Client: The target is the UPF0125 protein BWZ07_01872 from Pseudomonadota: MSDSRNLQVEVVYALPDRVWRVPLVLASGSTVGDAVAASGLLDRLEDLANKPLDCGVFSQACSLNRVLQDGDRVEIYRPLLCDPKEVRRERAKR

The starting nanobody, numbered sequentially along its chain, is: DVQLQASGGGSVQAGGSLRLSCVASQNVDSLVFAGWYRQVPGSQRERVALISSTIIQYAGSVEGRFTISRDNAKNSIYLQMNNLKPEDSAVYYCRALLNRLYWGQGTQVTVSS

Backbone model:
């Protein structure tokens, strides 16, 4: 019947050699953070634990509080190693 | 730095109730989500309940028996566990996402038949 209260979204986490994709059905008004939480990926992937969480939608970085739209693909970005000296060197190489 | 302190575990007969509490060391108004997890020795940690501003979800094995809630004024997340079963015995952990993920220390729940 009417499903204007449900969104179909996908949460993705990609490494160079592997990708996780989790399709979800969430209530209207759900946020990026809600999708990440509901995906279970933070429970399954230790390399995301204990690190700042950075996300985007369709390759554009966004707040975890961003309200989702139907069909959104939430992308969890690979965590950076947070050493200011290392970060500067990485930028210089690119 | 946020610390989560879980409490409320204990021993109870099957059919009984317990209420777990998770108190954060700082304001949880910016909480993106919180959850309760449990682990039986030798098994993977299992999500039992999740709460955010827009969603509440439960594992199928506890739906109808457990209720997650939050009280921002007390910086607390709760898990009310009713009609407990021996298979609910586990170490229970709270988890929260604010600026990063945090885990609480476990609290043991033991349900005897």
């Amino acid at each position: 019947m009417s499903d204007s209260r449900n969104l179909q979204v996908e949460v993705v986490y990609a490494l160079p050699d592997r990708v996780w994709r989790v399709p979800l059905v969430l209530a209207s008004g759900s946020t990026v953070g809600d999708a990440v939480a509901a995906s279970g990926l933070l429970d399954r992937l230790e390399d995301l634990a204990n690190k700042p969480l950075d996300c985007g939608v369709f390759s554009q970085a966004c707040s975890l509080n961003r309200v989702l739209q139907d069909g959104d693909r939430v992308e969890i970005y690979r965590p950076l190693l947070c050493d200011p000296k290392e970060v500067r060197r990485e930028r210089a190489k690119r | 730095d946020v610390q989560l302190q879980a409490s409320g575990g204990g021993s109870v007969q099957a059919g009984g109730s317990l209420r777990l509490s998770c108190v954060a060391s700082q304001n949880v108004d910016s909480l993106v989500f919180a959850g309760w997890y449990r682990q039986v020795p030798g098994s993977q940690r299992e999500r039992v309940a999740l709460i955010s501003s827009t969603i509440i979800q439960y594992a199928g094995s506890v739906e109808g028996r457990f209720t997650i809630s939050r009280d921002n004024a007390k910086n607390s997340i709760y898990l009310q566990m009713n009609n407990l079963k021996p298979e609910d015995s586990a170490v229970y952990y709270c988890r929260a996402l604010l600026n990063r993920l945090y885990w609480g220390q476990g609290t043991q729940v033991t349900v005897s038949s």

Consultant: Every structure here is computed, and each change in binding reflects how a model rates that variant's interface rather than any measurement.

Client: What does Ile55Tyr/Arg95Gln, in the binder's CDR2 and CDR3, do?

Consultant: It is less likely to bind than the start, by the model. Neither design is placed reliably on the target, so contacts cannot explain the difference. The start remains the running best.

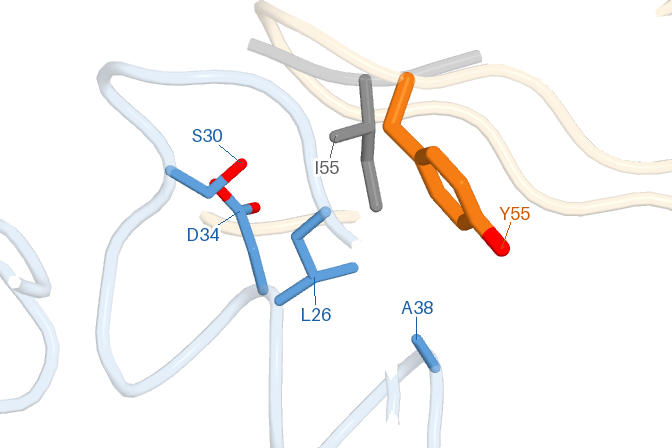
Ile55Tyr near target Leu26, Ser30, Asp34 and Ala38, with the old side chain gray, the new one orange and target residues blue. These views use one predicted model apiece and draw its polar contacts as dashes; the description keeps to bonds found in a majority of the models.

Client: And Thr54Pro/Arg95Leu, in the same loops?

Consultant: This is a poorer predicted binder and is dropped. Proline restricts the backbone and leucine removes a charge, but with the binding position still uncertain, neither can be blamed.

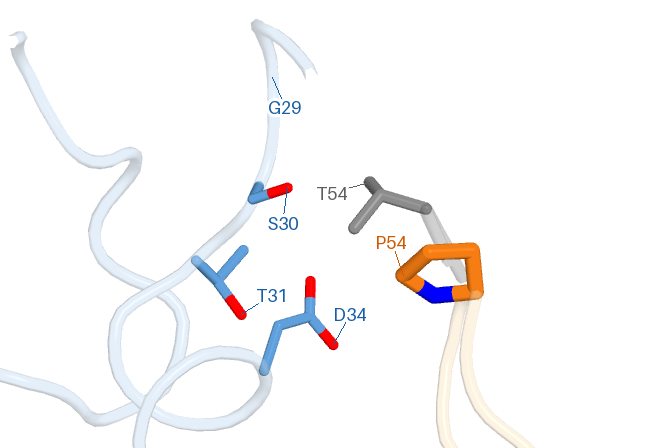
Thr54Pro near target Gly29, Ser30, Thr31 and Asp34.

Client: What about Ile55Val alone?

Consultant: It is predicted to bind much more tightly and becomes the running best. The nanobody now takes a defined position, with Val55 against Asp34 and Ala38 on a target helix. Valine is one carbon smaller than isoleucine, which may let CDR2 settle close to that helix.

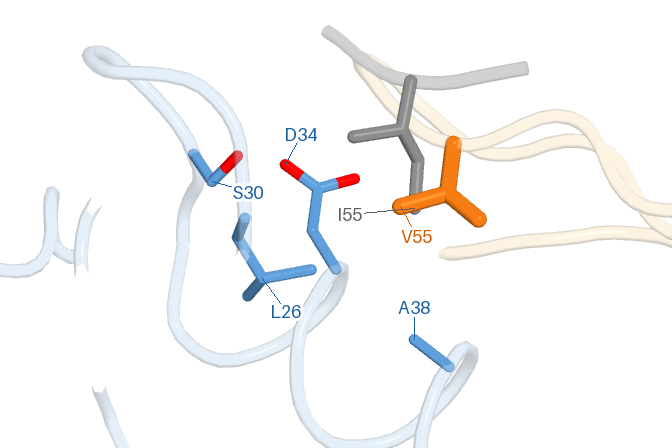
Ile55Val beside target Leu26, Ser30, Asp34 and Ala38.

Client: How does Val32Trp/Leu101Val, in CDR1 and CDR3, fare?

Consultant: Predicted binding is weaker, so it is set aside. Val32 rests against target Gly33 and Leu64, whereas the bulky tryptophan meets Thr31 instead. Val101 keeps target Leu42 and adds a backbone hydrogen bond with Ala49. However, binder Ser53 loses its hydrogen bonds to target Asp34, and binder Phe33 leaves Leu42, which may outweigh that gain.

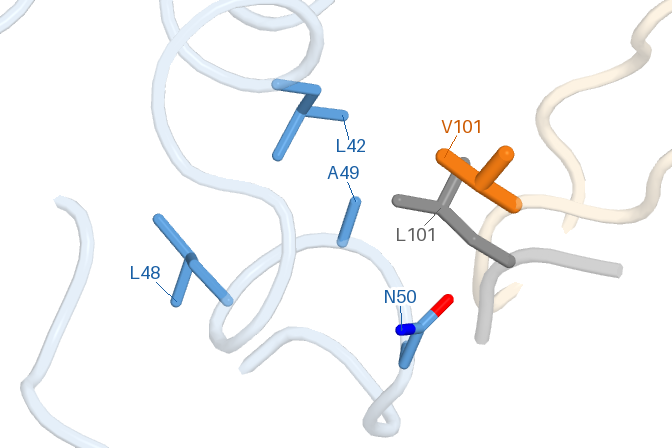
Leu101Val beside target Leu42, Leu48, Ala49 and Asn50.

Client: What happens with Asn99Arg in CDR3?

Consultant: The model finds it about as likely to bind, and Asn99 stays. Asparagine only grazes target Leu53, and arginine only grazes Pro52 and Leu53. That nonpolar stretch of loop seems to offer the new charge no partner.

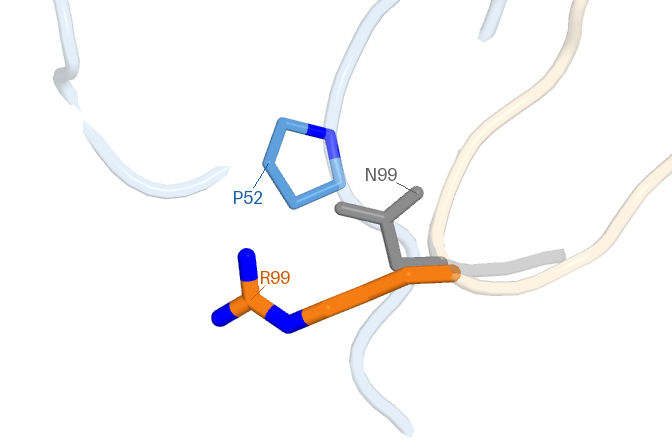
Asn99Arg near target Pro52.

Client: And Ser53Gly/Leu101Tyr?

Consultant: The pair is predicted to bind more weakly and is not kept. Gly53 retains the backbone hydrogen bond to target Asp34 but has no hydroxyl for the side-chain bond. Tyr101 touches target Leu42 as leucine does, gaining no partner for its extra bulk. Either replacement could be responsible.

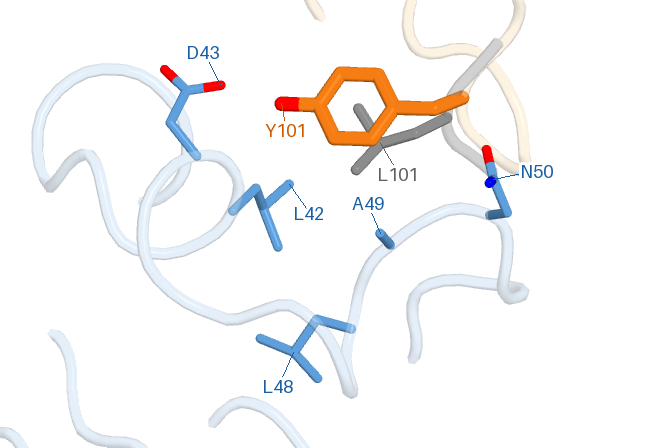
Leu101Tyr beside target Leu42, Asp43, Leu48, Ala49 and Asn50.

Client: What comes of Phe33Leu/Ser53Thr?

Consultant: It is a poorer predicted binder, leaving the running best unchanged. The ring of Phe33 in CDR1 spans target Ala37 and Leu42, while leucine reaches only Ala37, and binder Leu101 loses Leu42 too. Thr53, despite its hydroxyl, keeps only the backbone bond to target Asp34. Both nonpolar and polar losses plausibly contribute.

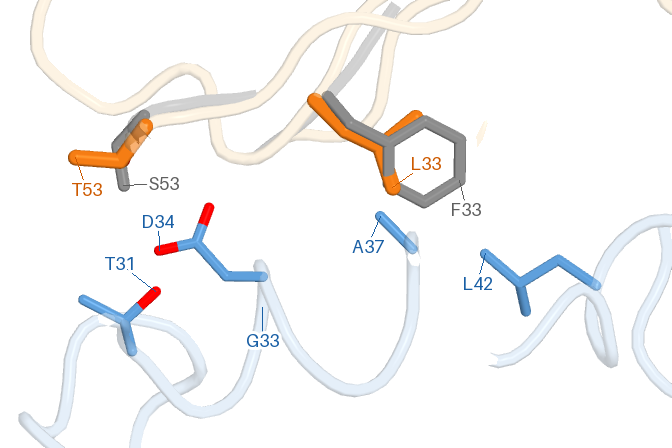
Phe33Leu/Ser53Thr beside target Thr31, Gly33, Asp34, Ala37 and Leu42.

Client: What about Leu50Tyr/Ser52Gly in CDR2?

Consultant: By the model, this is far less likely to bind, and it is discarded. In the running best, Leu50 lies against target Ala37 and Ser52 hydrogen-bonds to target Asp34. The variant has no dependable binding position at all. Tyrosine may crowd the helix, though the two replacements are not separated here.

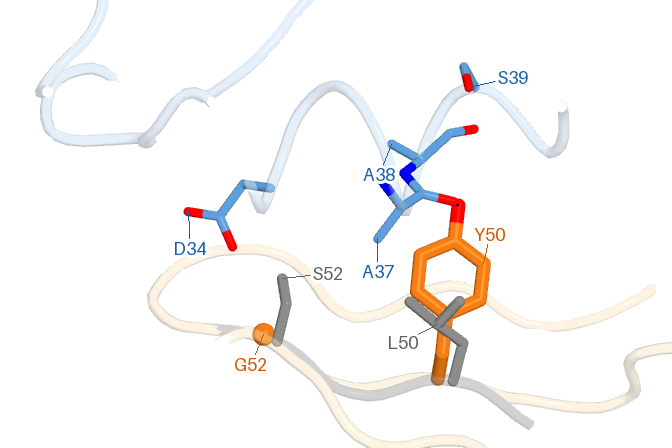
Leu50Tyr/Ser52Gly near target Asp34, Ala37, Ala38 and Ser39.

Client: How about Leu31Phe/Leu97Phe, in CDR1 and CDR3?

Consultant: This variant is predicted to bind more tightly, and both replacements carry forward. Leu97 contacts target Leu53 and Leu64, and phenylalanine adds Leu42, while binder Leu101 gains target Ala49. Position 31 makes no lasting contact either way. A broad ring suits a cluster of leucines, so Phe97 is the likelier contributor, though it is not tested alone.

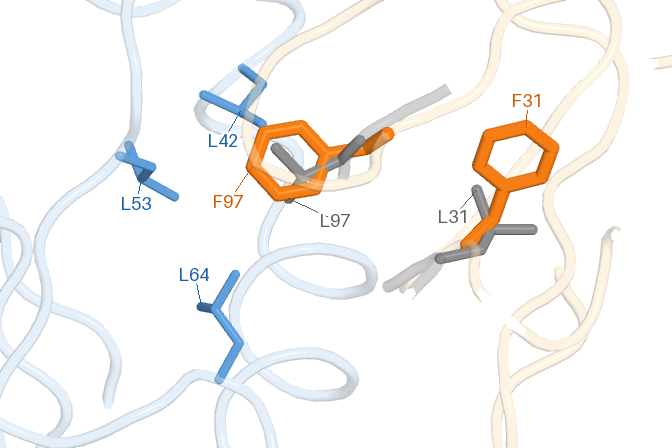
Leu31Phe/Leu97Phe, with target Leu42, Leu53 and Leu64.

Client: What does Ser52Gly/Ser53Ala/Leu101Ala do?

Consultant: Predicted binding is essentially unchanged, so the running best stands. Both serines give up side-chain hydrogen bonds to target Asp34, and binder Val55 leaves target Ala38. Ala101 loses target Leu42 but forms a backbone hydrogen bond with Ala49. Binder Arg47 and Arg95 gain bonds to the target backbone at Ala37 and Leu42, respectively. Gains and losses appear to cancel.

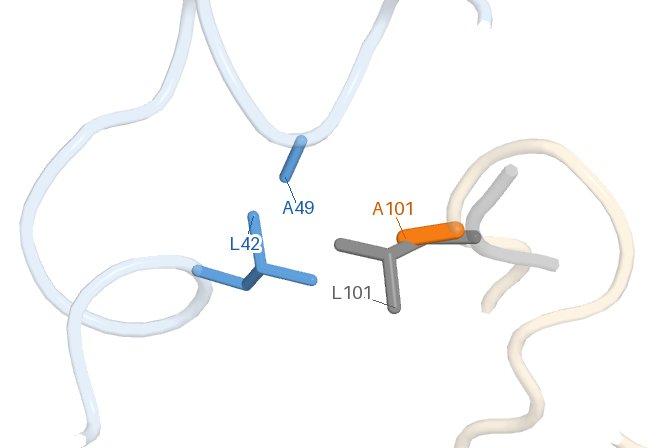
Leu101Ala beside target Leu42 and Ala49.

Client: And Val55Ile/Phe97Leu, restoring two starting residues?

Consultant: That is a far poorer predicted binder, so Val55 and Phe97 stay. Ile55 only skims target Leu26, Asp34 and Ala38, and binder Ser53 and Thr54 lose hydrogen bonds to Asp34. Leu97 no longer reaches target Leu42. Given the earlier result for Ile55Val alone, isoleucine probably unsettles CDR2 and accounts for much of the drop.

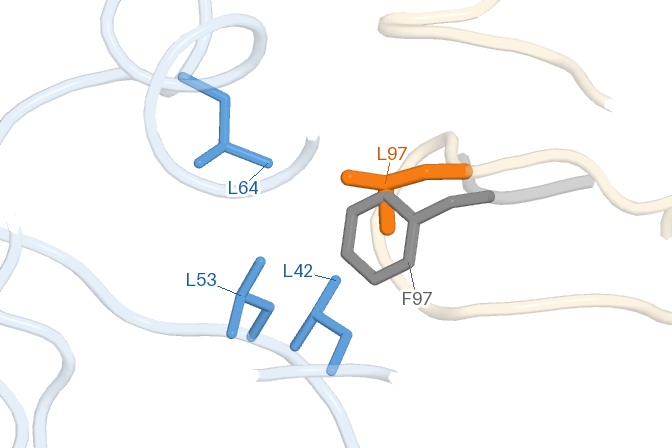
Phe97Leu beside target Leu42, Leu53 and Leu64.

Client: What about Val32Ala/Ser52Gly/Leu101Ala?

Consultant: It is more likely to bind, by the model, and becomes the running best. Ala32 keeps target Leu64 but leaves Gly33, and positions 52 and 53 lose their side-chain bonds to target Asp34. In exchange, Ala101 hydrogen-bonds through its backbone with target Ala49, binder Phe97 reaches Ala49 too, and binder Arg47 and Arg95 again bond to the target backbone. Smaller side chains may allow a closer fit. Its edge over Ser52Gly/Ser53Ala/Leu101Ala could come from Ala32, from retaining Ser53, or both.

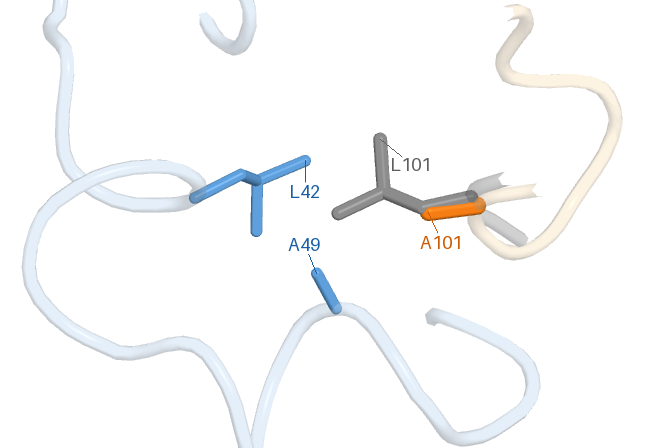
Leu101Ala with target Leu42 and Ala49.

Client: How does Asp29Ser/Phe97Leu/Leu98Lys compare?

Consultant: It is predicted to bind more weakly and is not adopted. Leu97 keeps the three target leucines but loses Ala49. Lys98, like the leucine before it, only brushes target Leu64, placing a charge near a nonpolar surface. Position 29 in CDR1 has no consistent contact, so the CDR3 replacements are the likelier cause.

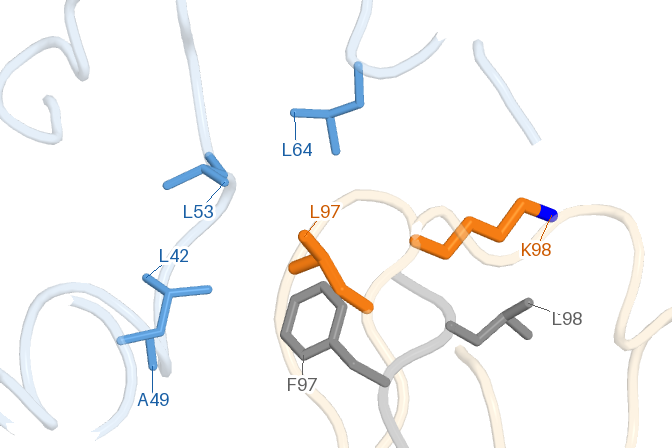
Phe97Leu/Leu98Lys near target Leu42, Ala49, Leu53 and Leu64.

Client: And Asp29Ser by itself?

Consultant: Predicted binding is about level, and Asp29 is retained. Neither residue engages the target, which supports attributing the previous decline to CDR3.

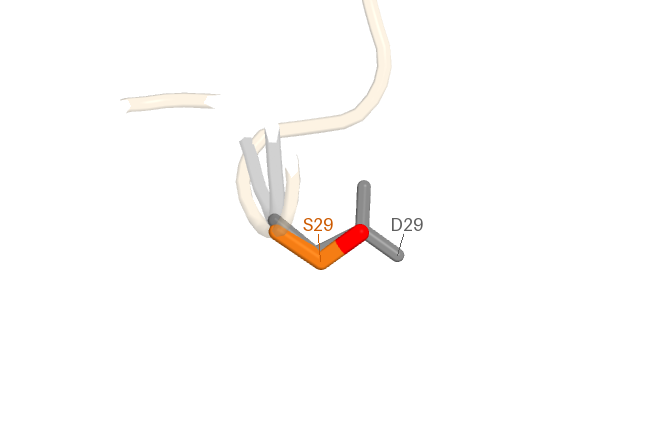
Asp29Ser, with no target residue close enough to be drawn.

Client: What does Ala32Glu/Arg100Asn give?

Consultant: A poorer predicted binder, so the running best holds. Glu32 still touches target Leu64, an unfavorable neighbor for a charge. Arg100 hydrogen-bonds to the backbone of target Asn50, while the shorter asparagine loses that bond and lies against Lys51 and Pro52. Binder Trp103 gains a bond to Asn50, but Phe97 loses target Leu42 and Ala49, and Arg95 loses its bond to Leu42. This suggests that CDR3 sits less well.

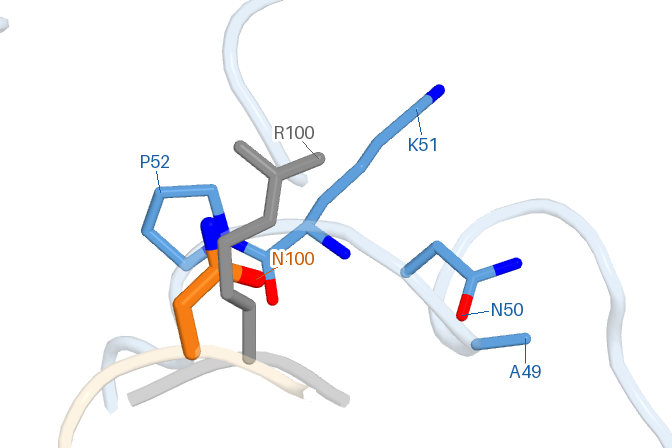
Arg100Asn beside target Ala49, Asn50, Lys51 and Pro52.

Client: What about Gly52Met/Arg95Asn?

Consultant: The model makes it much less likely to bind, and it is dropped. Arg95 forms a salt bridge with target Asp43 and a hydrogen bond to the backbone of Leu42, and the short, neutral asparagine makes neither. Met52 adds contact with target Asp34 and Ala37, but binder Thr54 and Val55 lose contacts with Asp34. Both the missing charge and crowding of CDR2 may matter.

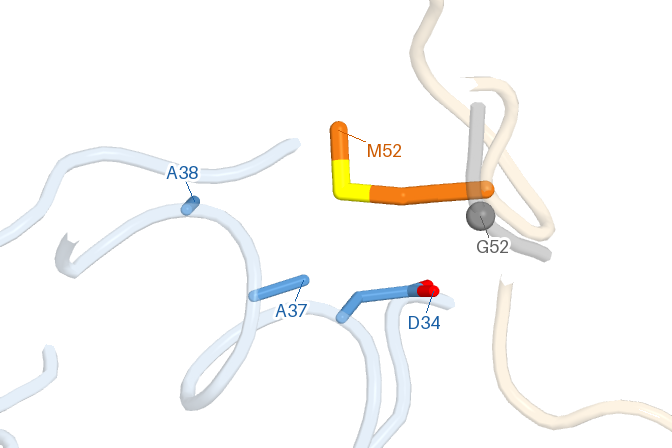
Gly52Met beside target Asp34, Ala37 and Ala38.

Client: And Ala32Ile/Thr54Leu/Gln57Arg?

Consultant: It is predicted to bind more weakly, so none is kept. Leu54 lacks the hydroxyl with which threonine hydrogen-bonds to target Ser30 and Asp34, though it keeps the backbone bond. Gln57 rests against target Ala38, which arginine only skims. Ile32 adds target Gly33, but binder Phe97 loses Ala49 and Leu64. Any of the three could contribute.

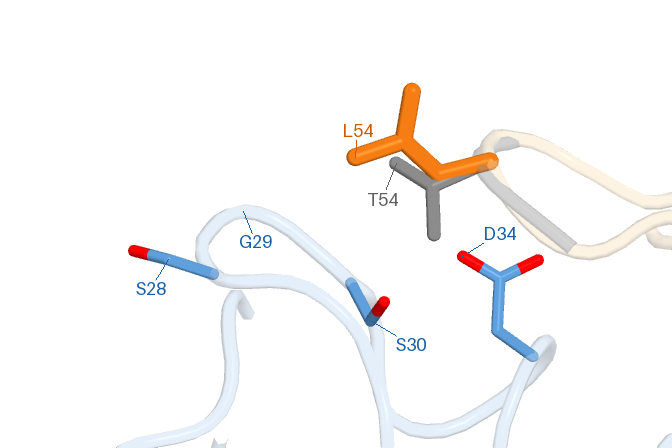
Thr54Leu beside target Ser28, Gly29, Ser30 and Asp34.

Client: Which design is best overall?

Consultant: The one carrying Leu31Phe/Val32Ala/Ser52Gly/Ile55Val/Leu97Phe/Leu101Ala. It is a far better predicted binder than the start, although confidence in its interface is only moderate. Its sequence is: DVQLQASGGGSVQAGGSLRLSCVASQNVDSFAFAGWYRQVPGSQRERVALIGSTVIQYAGSVEGRFTISRDNAKNSIYLQMNNLKPEDSAVYYCRAFLNRAYWGQGTQVTVSS

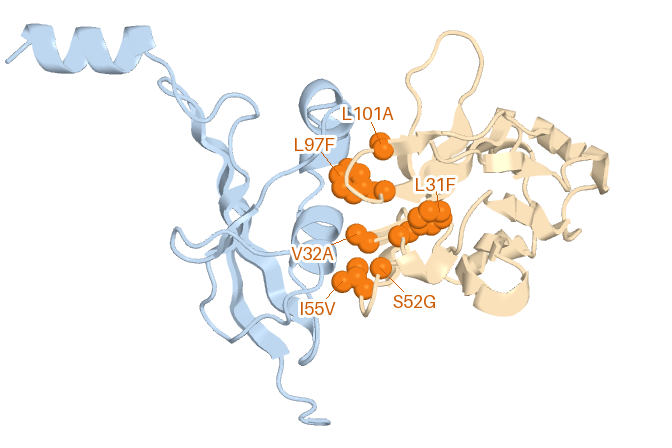
The final complex, with the target pale blue, the binder pale orange and side chains that differ from the start as orange spheres.

Client: So what does this target want from a binder?

Consultant: The predictions favor compact residues against the helix bearing target Asp34, Ala37 and Ala38. Binder Val55 has the clearest support, with Thr54 and the backbone of Ser53 supplying hydrogen bonds, and Leu50 and Gln57 covering the alanines.

They also favor aromatic rings on the target's nonpolar surface: binder Phe33 over Ala37 and Leu42, and Phe97 across Leu42, Ala49, Leu53 and Leu64. Target Asp43 pairs with positive charges from binder Arg95 and framework Arg47, plus a hydrogen bond from framework Tyr37. Binder residues 99 to 101 hydrogen-bond to the target backbone at Leu53, Asn50 and Ala49, with a long arginine at 100 and a small alanine at 101.

On the binder, the predictions argue against isoleucine at 55. More tentatively, since these replacements come in combinations, they disfavor extra bulk at 32, 50 and 52, charges beside target Leu64, and giving up Phe33, Thr54, Arg95, Phe97 or Arg100.